Mutating a nanobody against a helix-turn-helix protein

The target is a helix-turn-helix protein from Bacillales.

Target sequence: MFGLGKPRSKFGKWLDKKGIKQQWVAEKSKVSRGTISQLAIDDSRSPTYKNAVKLIKVLREIDPSIRADQFWDI

Starting nanobody, numbered sequentially like the target: EVQLVESGGGLVQPGGSLRLSCAASGFTISSSIVAWFRQAPGKEREGVSGILQGLDVTYYADSVKGRFTISSDNAKNTVYLQMNSLRPEDTAVYYCARASPDARRITLSEAYDYWGKGTLVTVSS

Predicted starting complex, target first:
């Protein structure tokens, strides 16, 4: 079936597995919803360093062991 | 003003060790990305290792993994590169640099906005 979207990025899969909504991440991290959406779809897309810090801080409220290099090639 | 001052370079025989230091001023290393680059004569500058304390991440070029270790001392605002099992191919000027907060790919020299003057490492018998 041509036209299936890319599978979720590692970041996107993690959010889906934990049942975490992208809007909630945006509100808590103060990273734009558009940026989070792009990161959730595309493994080749890395956040800026400042955004990565904001995102990881929020995800660690859920799982304190989370590391940026699980998701991104920074 | 942001400054990065490298030290610890010198002449060493193959198989030897050196410890490079990067003393930072004008910013706090624990809140920044600090990395080591090197440039050998006639070659392009290449990333060696970096430390991202805000993300608890370190990285190494494939050519130095298992031989080089990056670390930091936040009280001294200093980043170190411990270089073990040195080879003639490690001969280069080693630079310490700080990345822009907007950097995405921190192995690329274009992501770095402040650079030290470098310290020479020569590995020769």
């Amino acid at each position: 079936m041509f036209g299936l979207g890319k599978p979720r990025s590692k970041f996107g899969k993690w959010l889906d597995k934990k049942g975490i909504k992208q809007q909630w991440v945006a509100e808590k991290s103060k990273v734009s919803r558009g940026t989070i959406s792009q990161l959730a779809i595309d493994d080749s897309r890395s956040p800026t360093y400042k955004n990565a810090v904001k995102l990881i801080k929020v995800l660690r409220e859920i799982d304190p062991s989370i590391r940026a290099d699980q998701f991104w090639d920074i | 003003e942001v400054q990065l001052v490298e030290s610890g370079g010198g002449l060493v025989q193959p198989g030897g060790s050196l410890r490079l230091s990067c003393a930072a001023s004008g910013f706090t290393i624990s809140s920044s990305i600090v990395a080591w680059f090197r440039q050998a004569p006639g070659k392009e500058r290449e990333g060696v290792s970096g430390i991202l304390q805000g993300l608890d991440v370190t990285y190494y070029a494939d050519s130095v993994k298992g031989r080089f270790t990056i670390s930091s001392d936040n009280a001294k605002n200093t980043v170190y590169l411990q270089m073990n099992s040195l080879r003639p191919e490690d001969t280069a000027v080693y630079y310490c640099a700080r990345a822009s907060p907007d950097a995405r790919r921190i192995t690329l020299s274009e992501a770095y906005d402040y650079w030290g003057k470098g310290t020479l490492v020569t590995v020769s018998s």

All structures and binding effects here are computed predictions that still need experimental testing.

The first trial combines D56N/V57F/P101S, with no predicted gain or loss. In CDR2, Asn56 gives up a salt bridge to target Arg60, while Phe57 adds contact with target Ile74. In CDR3, Ser101 adds a backbone hydrogen bond to target Tyr49. These effects may cancel, and the starting design remains the current lead.

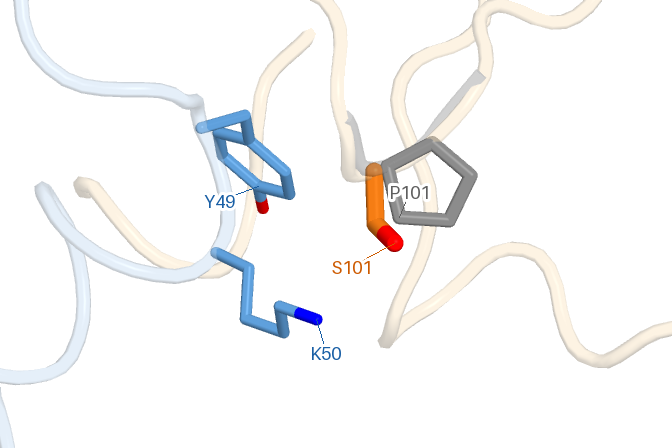
P101S beside target Tyr49 and Lys50, with the old side chain gray, the new one orange and target residues blue. Only one of the repeated predictions is pictured each time, with dashes for its possible hydrogen bonds; the text counts only contacts that most of the models share.

Against the current lead, L52I/G54L wins on predicted affinity and is carried forward. In CDR2, Leu54 rests against target Val53, which glycine only grazed, and Ile52 keeps target Tyr49 but releases Ile74. Binder Ser31 gains a backbone hydrogen bond to target Tyr49. Covering the nonpolar valine plausibly helps, though neither mutation is tested alone.

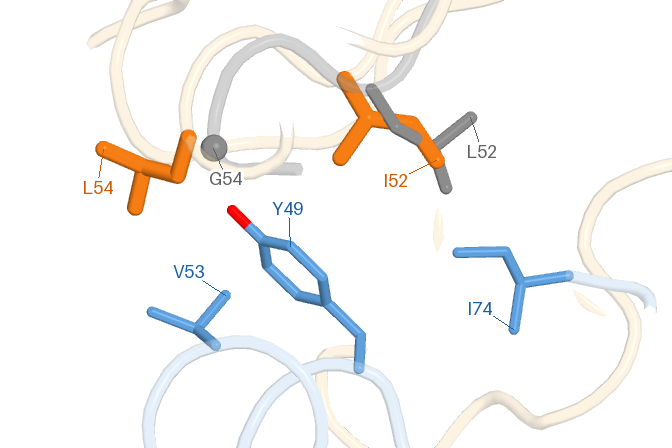
L52I/G54L with target Tyr49, Val53 and Ile74.

Once S31N/I33V/L54W is made, the modelled interaction weakens. Binder Ser31 and Ile33 in CDR1 had engaged target Tyr49, and Leu54 had covered target Val53. Tryptophan may be too bulky here, but the variant has no reliable bound structure to show the cause.

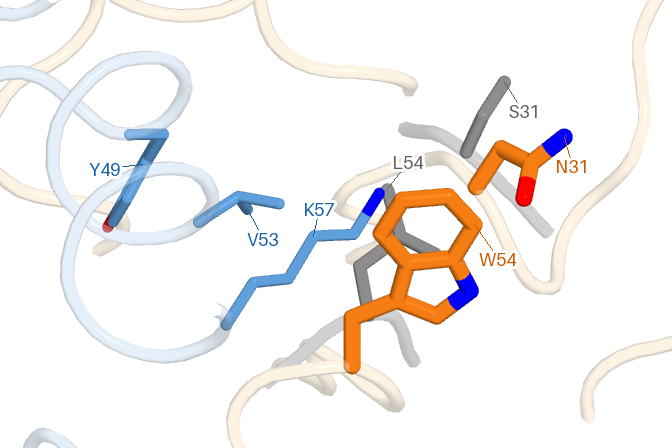
L54W and S31N with target Tyr49, Val53 and Lys57.

Following S32D, predicted binding is about unchanged, so the lead stays. Either residue at this CDR1 position only brushes target Tyr49. Binder Pro101 loses a backbone hydrogen bond that it makes to that tyrosine in the lead, at no evident cost.

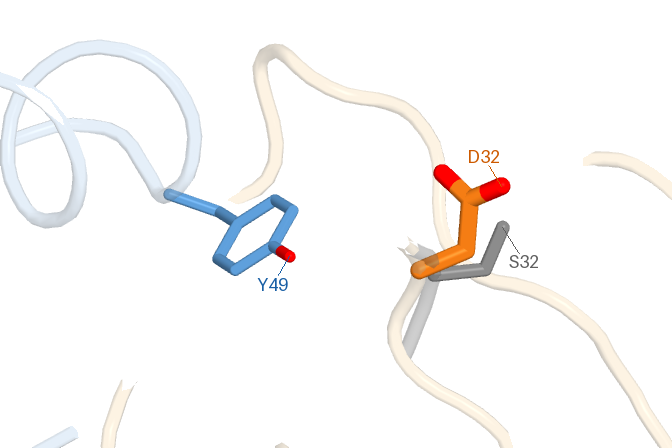
S32D beside target Tyr49.

Given V57L, the nanobody is expected to bind better, and this becomes the current lead. Binder Val57 had no stable contact in the previous lead, whereas leucine reaches target Asp69 and Ile74. One extra carbon appears to close a gap between CDR2 and the target.

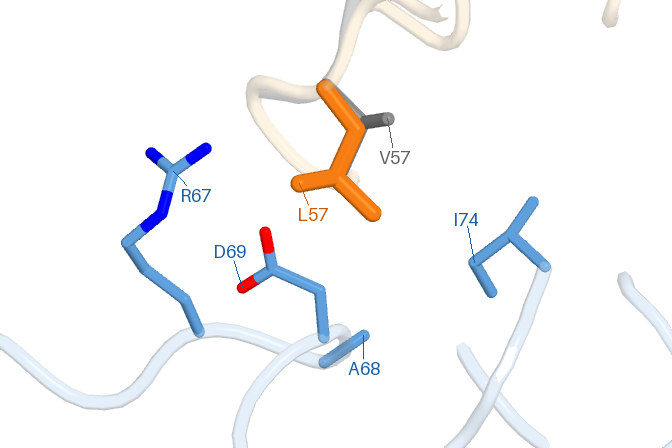
V57L with target Asp69 and Ile74.

The S32V/L54W/L57Y variant is dropped, with far worse predicted binding. Large aromatics replace the binder leucines that met target Val53, Asp69 and Ile74. Crowding is plausible, and both trials containing Trp54 fare poorly, but no dependable complex emerges to locate the problem.

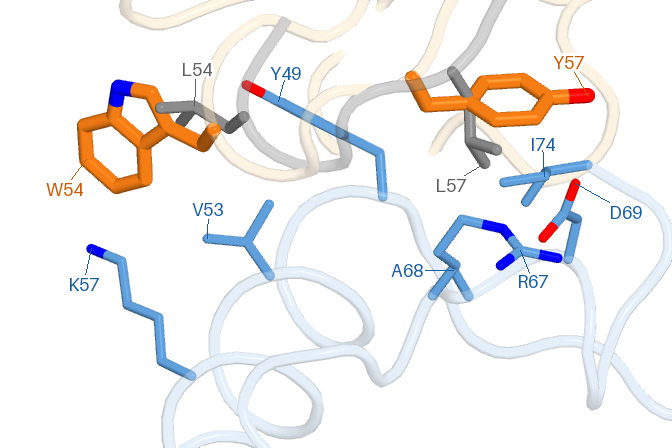
L57Y and L54W with target Val53, Asp69 and Ile74.

I106Y ties with the current lead on computed affinity and is set aside. In CDR3, tyrosine retains isoleucine's contact with target Ile74, and also lies against target Tyr49 and hydrogen bonds to its backbone. Extra contacts need not improve a design.

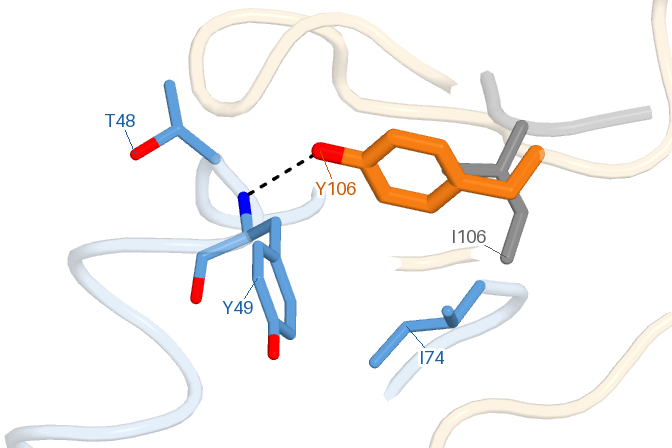
I106Y with target Tyr49 and Ile74.

With S31T/I33V/I106Y, the predicted interaction strengthens, and all three mutations are kept. Binder Thr31 preserves the backbone hydrogen bond to target Tyr49, Val33 still touches that residue, and Tyr106 now joins them. Since I106Y alone made no difference, the gain probably needs one or both CDR1 changes, perhaps acting with Tyr106.

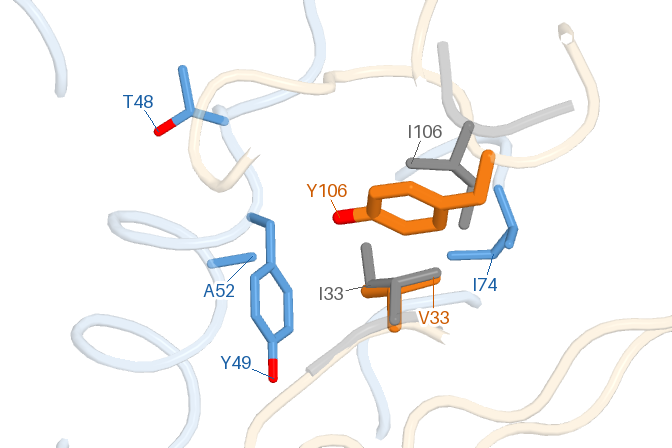
I106Y and I33V with target Tyr49 and Ile74.

After L54P/A103S/R104I, the complex shows severely impaired binding in the prediction. Binder Pro54 still meets target Val53, and Ser103 keeps its backbone bond to target Tyr49. However, Ile104 cannot make arginine's hydrogen bond to the target Ser46 backbone, and binder Leu55 leaves target Tyr49. Either loss could contribute.

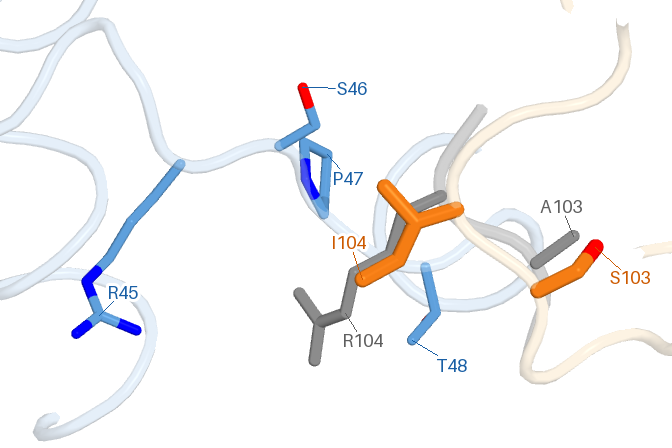
R104I and A103S with target Arg45, Ser46 and Thr48.

With A111S, the nanobody is predicted to bind better, giving a new lead. Neither alanine nor serine at this CDR3 position touches the target consistently, so the contacts do not explain the gain.

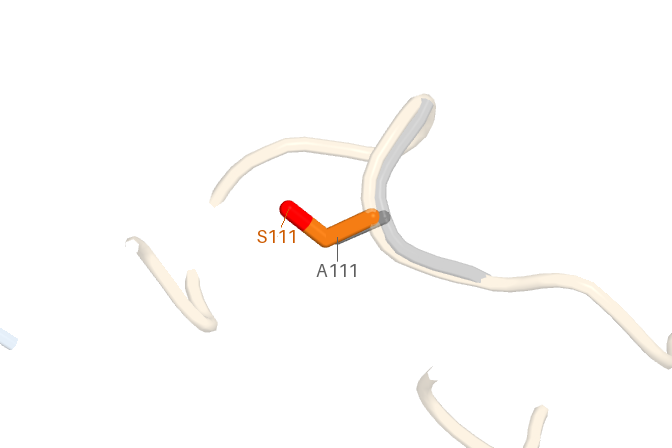
A111S, with no target residue near enough to draw.

The T31W/Y59E variant is discarded, as its computed binding is far worse. In the lead, Thr31 bonds to target Tyr49 and Tyr59 lies against target Ile74. Bulk at the first site or charge at the second could be harmful, but the variant cannot be placed on the target with confidence.

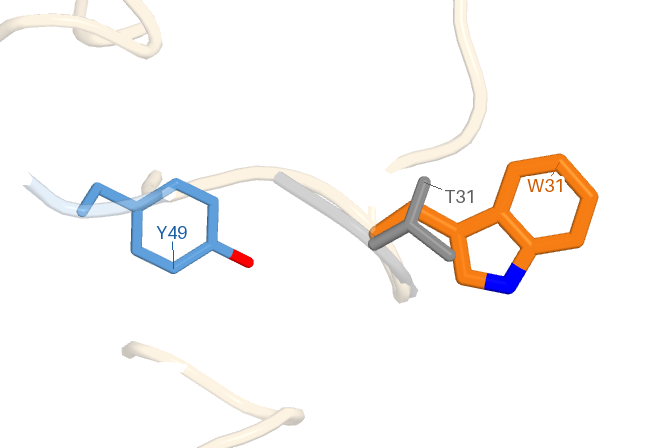
T31W beside target Tyr49.

Against the current lead, D56Y/R104L loses on predicted affinity. Binder Tyr56 trades the salt bridge with target Arg60 and a backbone bond to Arg67 for packing against target Ile56 and Arg60. Leu104 keeps target Thr48 but loses the bond to Ser46, and binder Leu55 loses its backbone bond to target Arg60. Packing seems a poor substitute for these polar links.

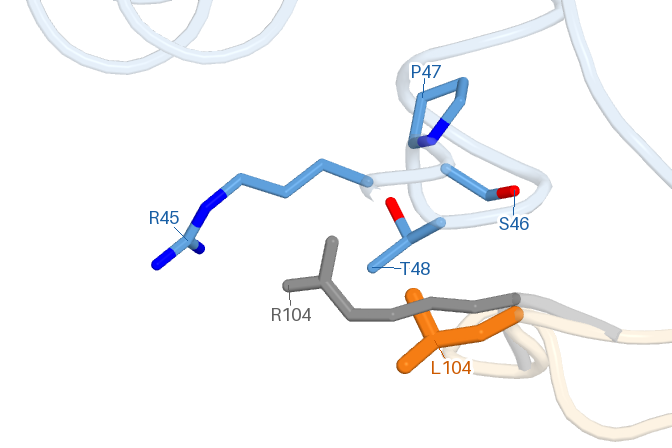
R104L with target Arg45, Ser46 and Thr48.

Once V33L is made, the modelled interaction is badly undermined. Leucine still touches target Tyr49, but binder Thr31 and Leu55 lose their hold on it, and the backbone bond to target Arg60 passes from binder Leu55 to Leu54. The longer, differently branched side chain appears to push the interface out of register.

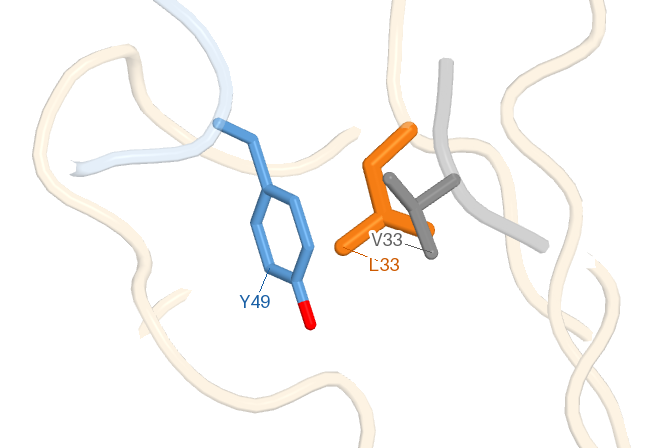
V33L beside target Tyr49.

Following L55R, predicted binding falls sharply. Binder Leu55 had nestled among Tyr49, Ala52, Val53 and Ile56 on a target helix. No trustworthy bound arrangement is found for arginine, whose charge probably suits this hydrophobic patch poorly.

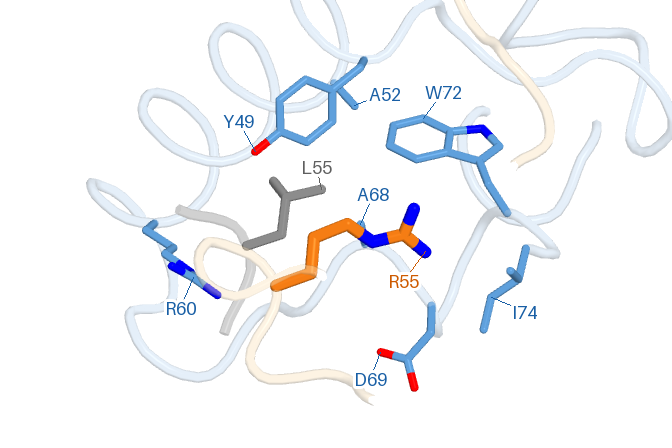
L55R with target Tyr49, Ala52 and Arg60.

Given S32Y/L55Y/P101S, the nanobody is expected to bind worse. Binder positions 32 and 101 keep their contacts, while Tyr55 leaves target Val53 and Ile56 for Ala68 and Ile74. The ring may fit the helix less well than leucine, although this trial does not isolate it.

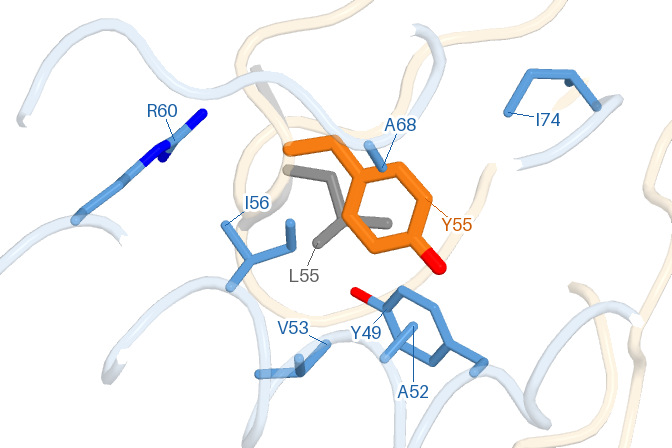
L55Y with target Val53, Ile56, Ala68 and Ile74.

The L57W variant is rejected, with far weaker predicted binding. Tryptophan gains a hydrogen bond to the target Ile74 backbone but loses Asp69. Binder Thr31 and Leu55 disengage from target Tyr49, as with V33L, suggesting that excess bulk again displaces neighbours.

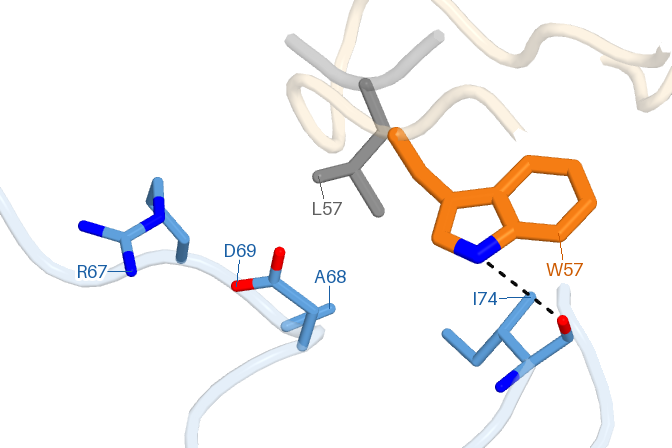
L57W with target Asp69 and Ile74.

R105H ties on computed affinity, leaving the current lead in place. Binder Arg105 touched target Asp73 and bonded to the Ile74 backbone, whereas histidine bonds to the target Asp73 backbone. One polar contact seems able to replace the other.

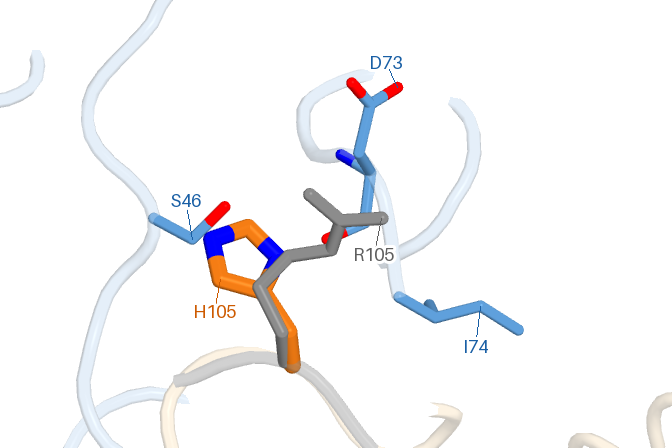
R105H with target Asp73 and Ile74.

With R104N, the predicted interaction is greatly weakened. Asparagine keeps the hydrogen bond to target Ser46 and removes a positive charge near target Arg45, yet no longer reaches Thr48. Binder Leu55 also loses target Tyr49 and Arg60, and Tyr59 loses target Ile74. The hydrogen bond alone is apparently insufficient without arginine's reach.

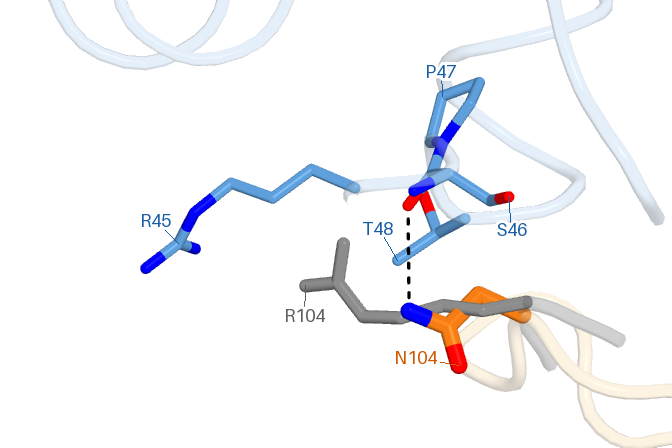
R104N with target Arg45, Ser46 and Thr48.

After S100D/R104G, modelled binding is far poorer. Binder Asp100 makes no stable contact where serine grazed target Tyr49, and Gly104 gives up target Ser46 and Thr48. A new salt bridge from binder Arg105 to target Asp73 does not rescue the variant. Losing Arg104 is the likelier cause, given the other trials there.

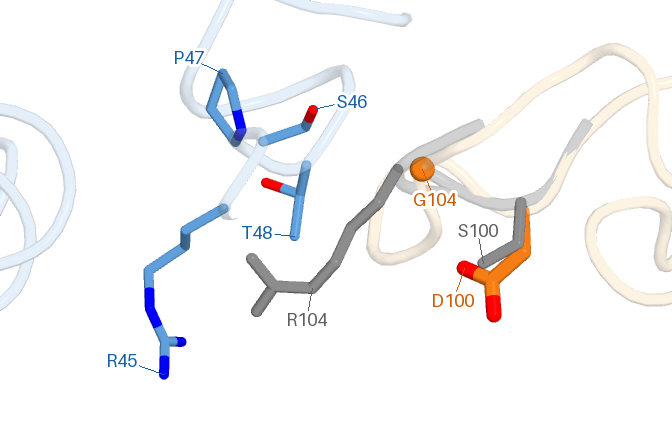
R104G and S100D with target Ser46, Pro47 and Thr48.

The best design is the lead established by A111S. It carries S31T/I33V/L52I/G54L/V57L/I106Y/A111S, has a confidently modelled interface, and is predicted to bind far better than the start.

Final sequence: EVQLVESGGGLVQPGGSLRLSCAASGFTISTSVVAWFRQAPGKEREGVSGIIQLLDLTYYADSVKGRFTISSDNAKNTVYLQMNSLRPEDTAVYYCARASPDARRYTLSESYDYWGKGTLVTVSS

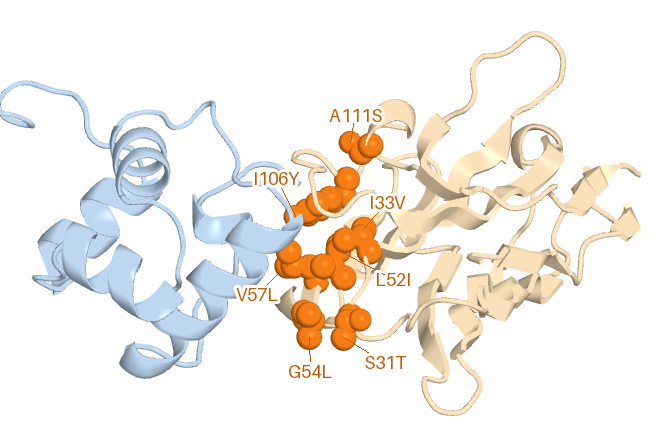
The final complex, with the target pale blue, the binder pale orange and the mutated side chains as orange spheres.

The predictions favor a binder that surrounds target Tyr49 and covers its helix with closely fitting, mostly nonpolar side chains. Binder Val33, Ile52 and Tyr106 meet the tyrosine, while Thr31, Pro101 and Ala103 hold it through backbone hydrogen bonds. Leucine suits binder positions 54 and 55 on the helix, and position 57 against target Asp69 and Ile74.

Around this core, they favor keeping the salt bridges from binder Asp56 to target Arg60 and from binder Asp102 to target Lys50, though neither is tested alone. Binder Arg104 is preferred along target Ser46 and Thr48 despite the nearby positive charge. The changes to avoid are leucine at binder position 33, charge at 55, tryptophan at 57 and probably 54, and shorter or nonpolar replacements for Arg104.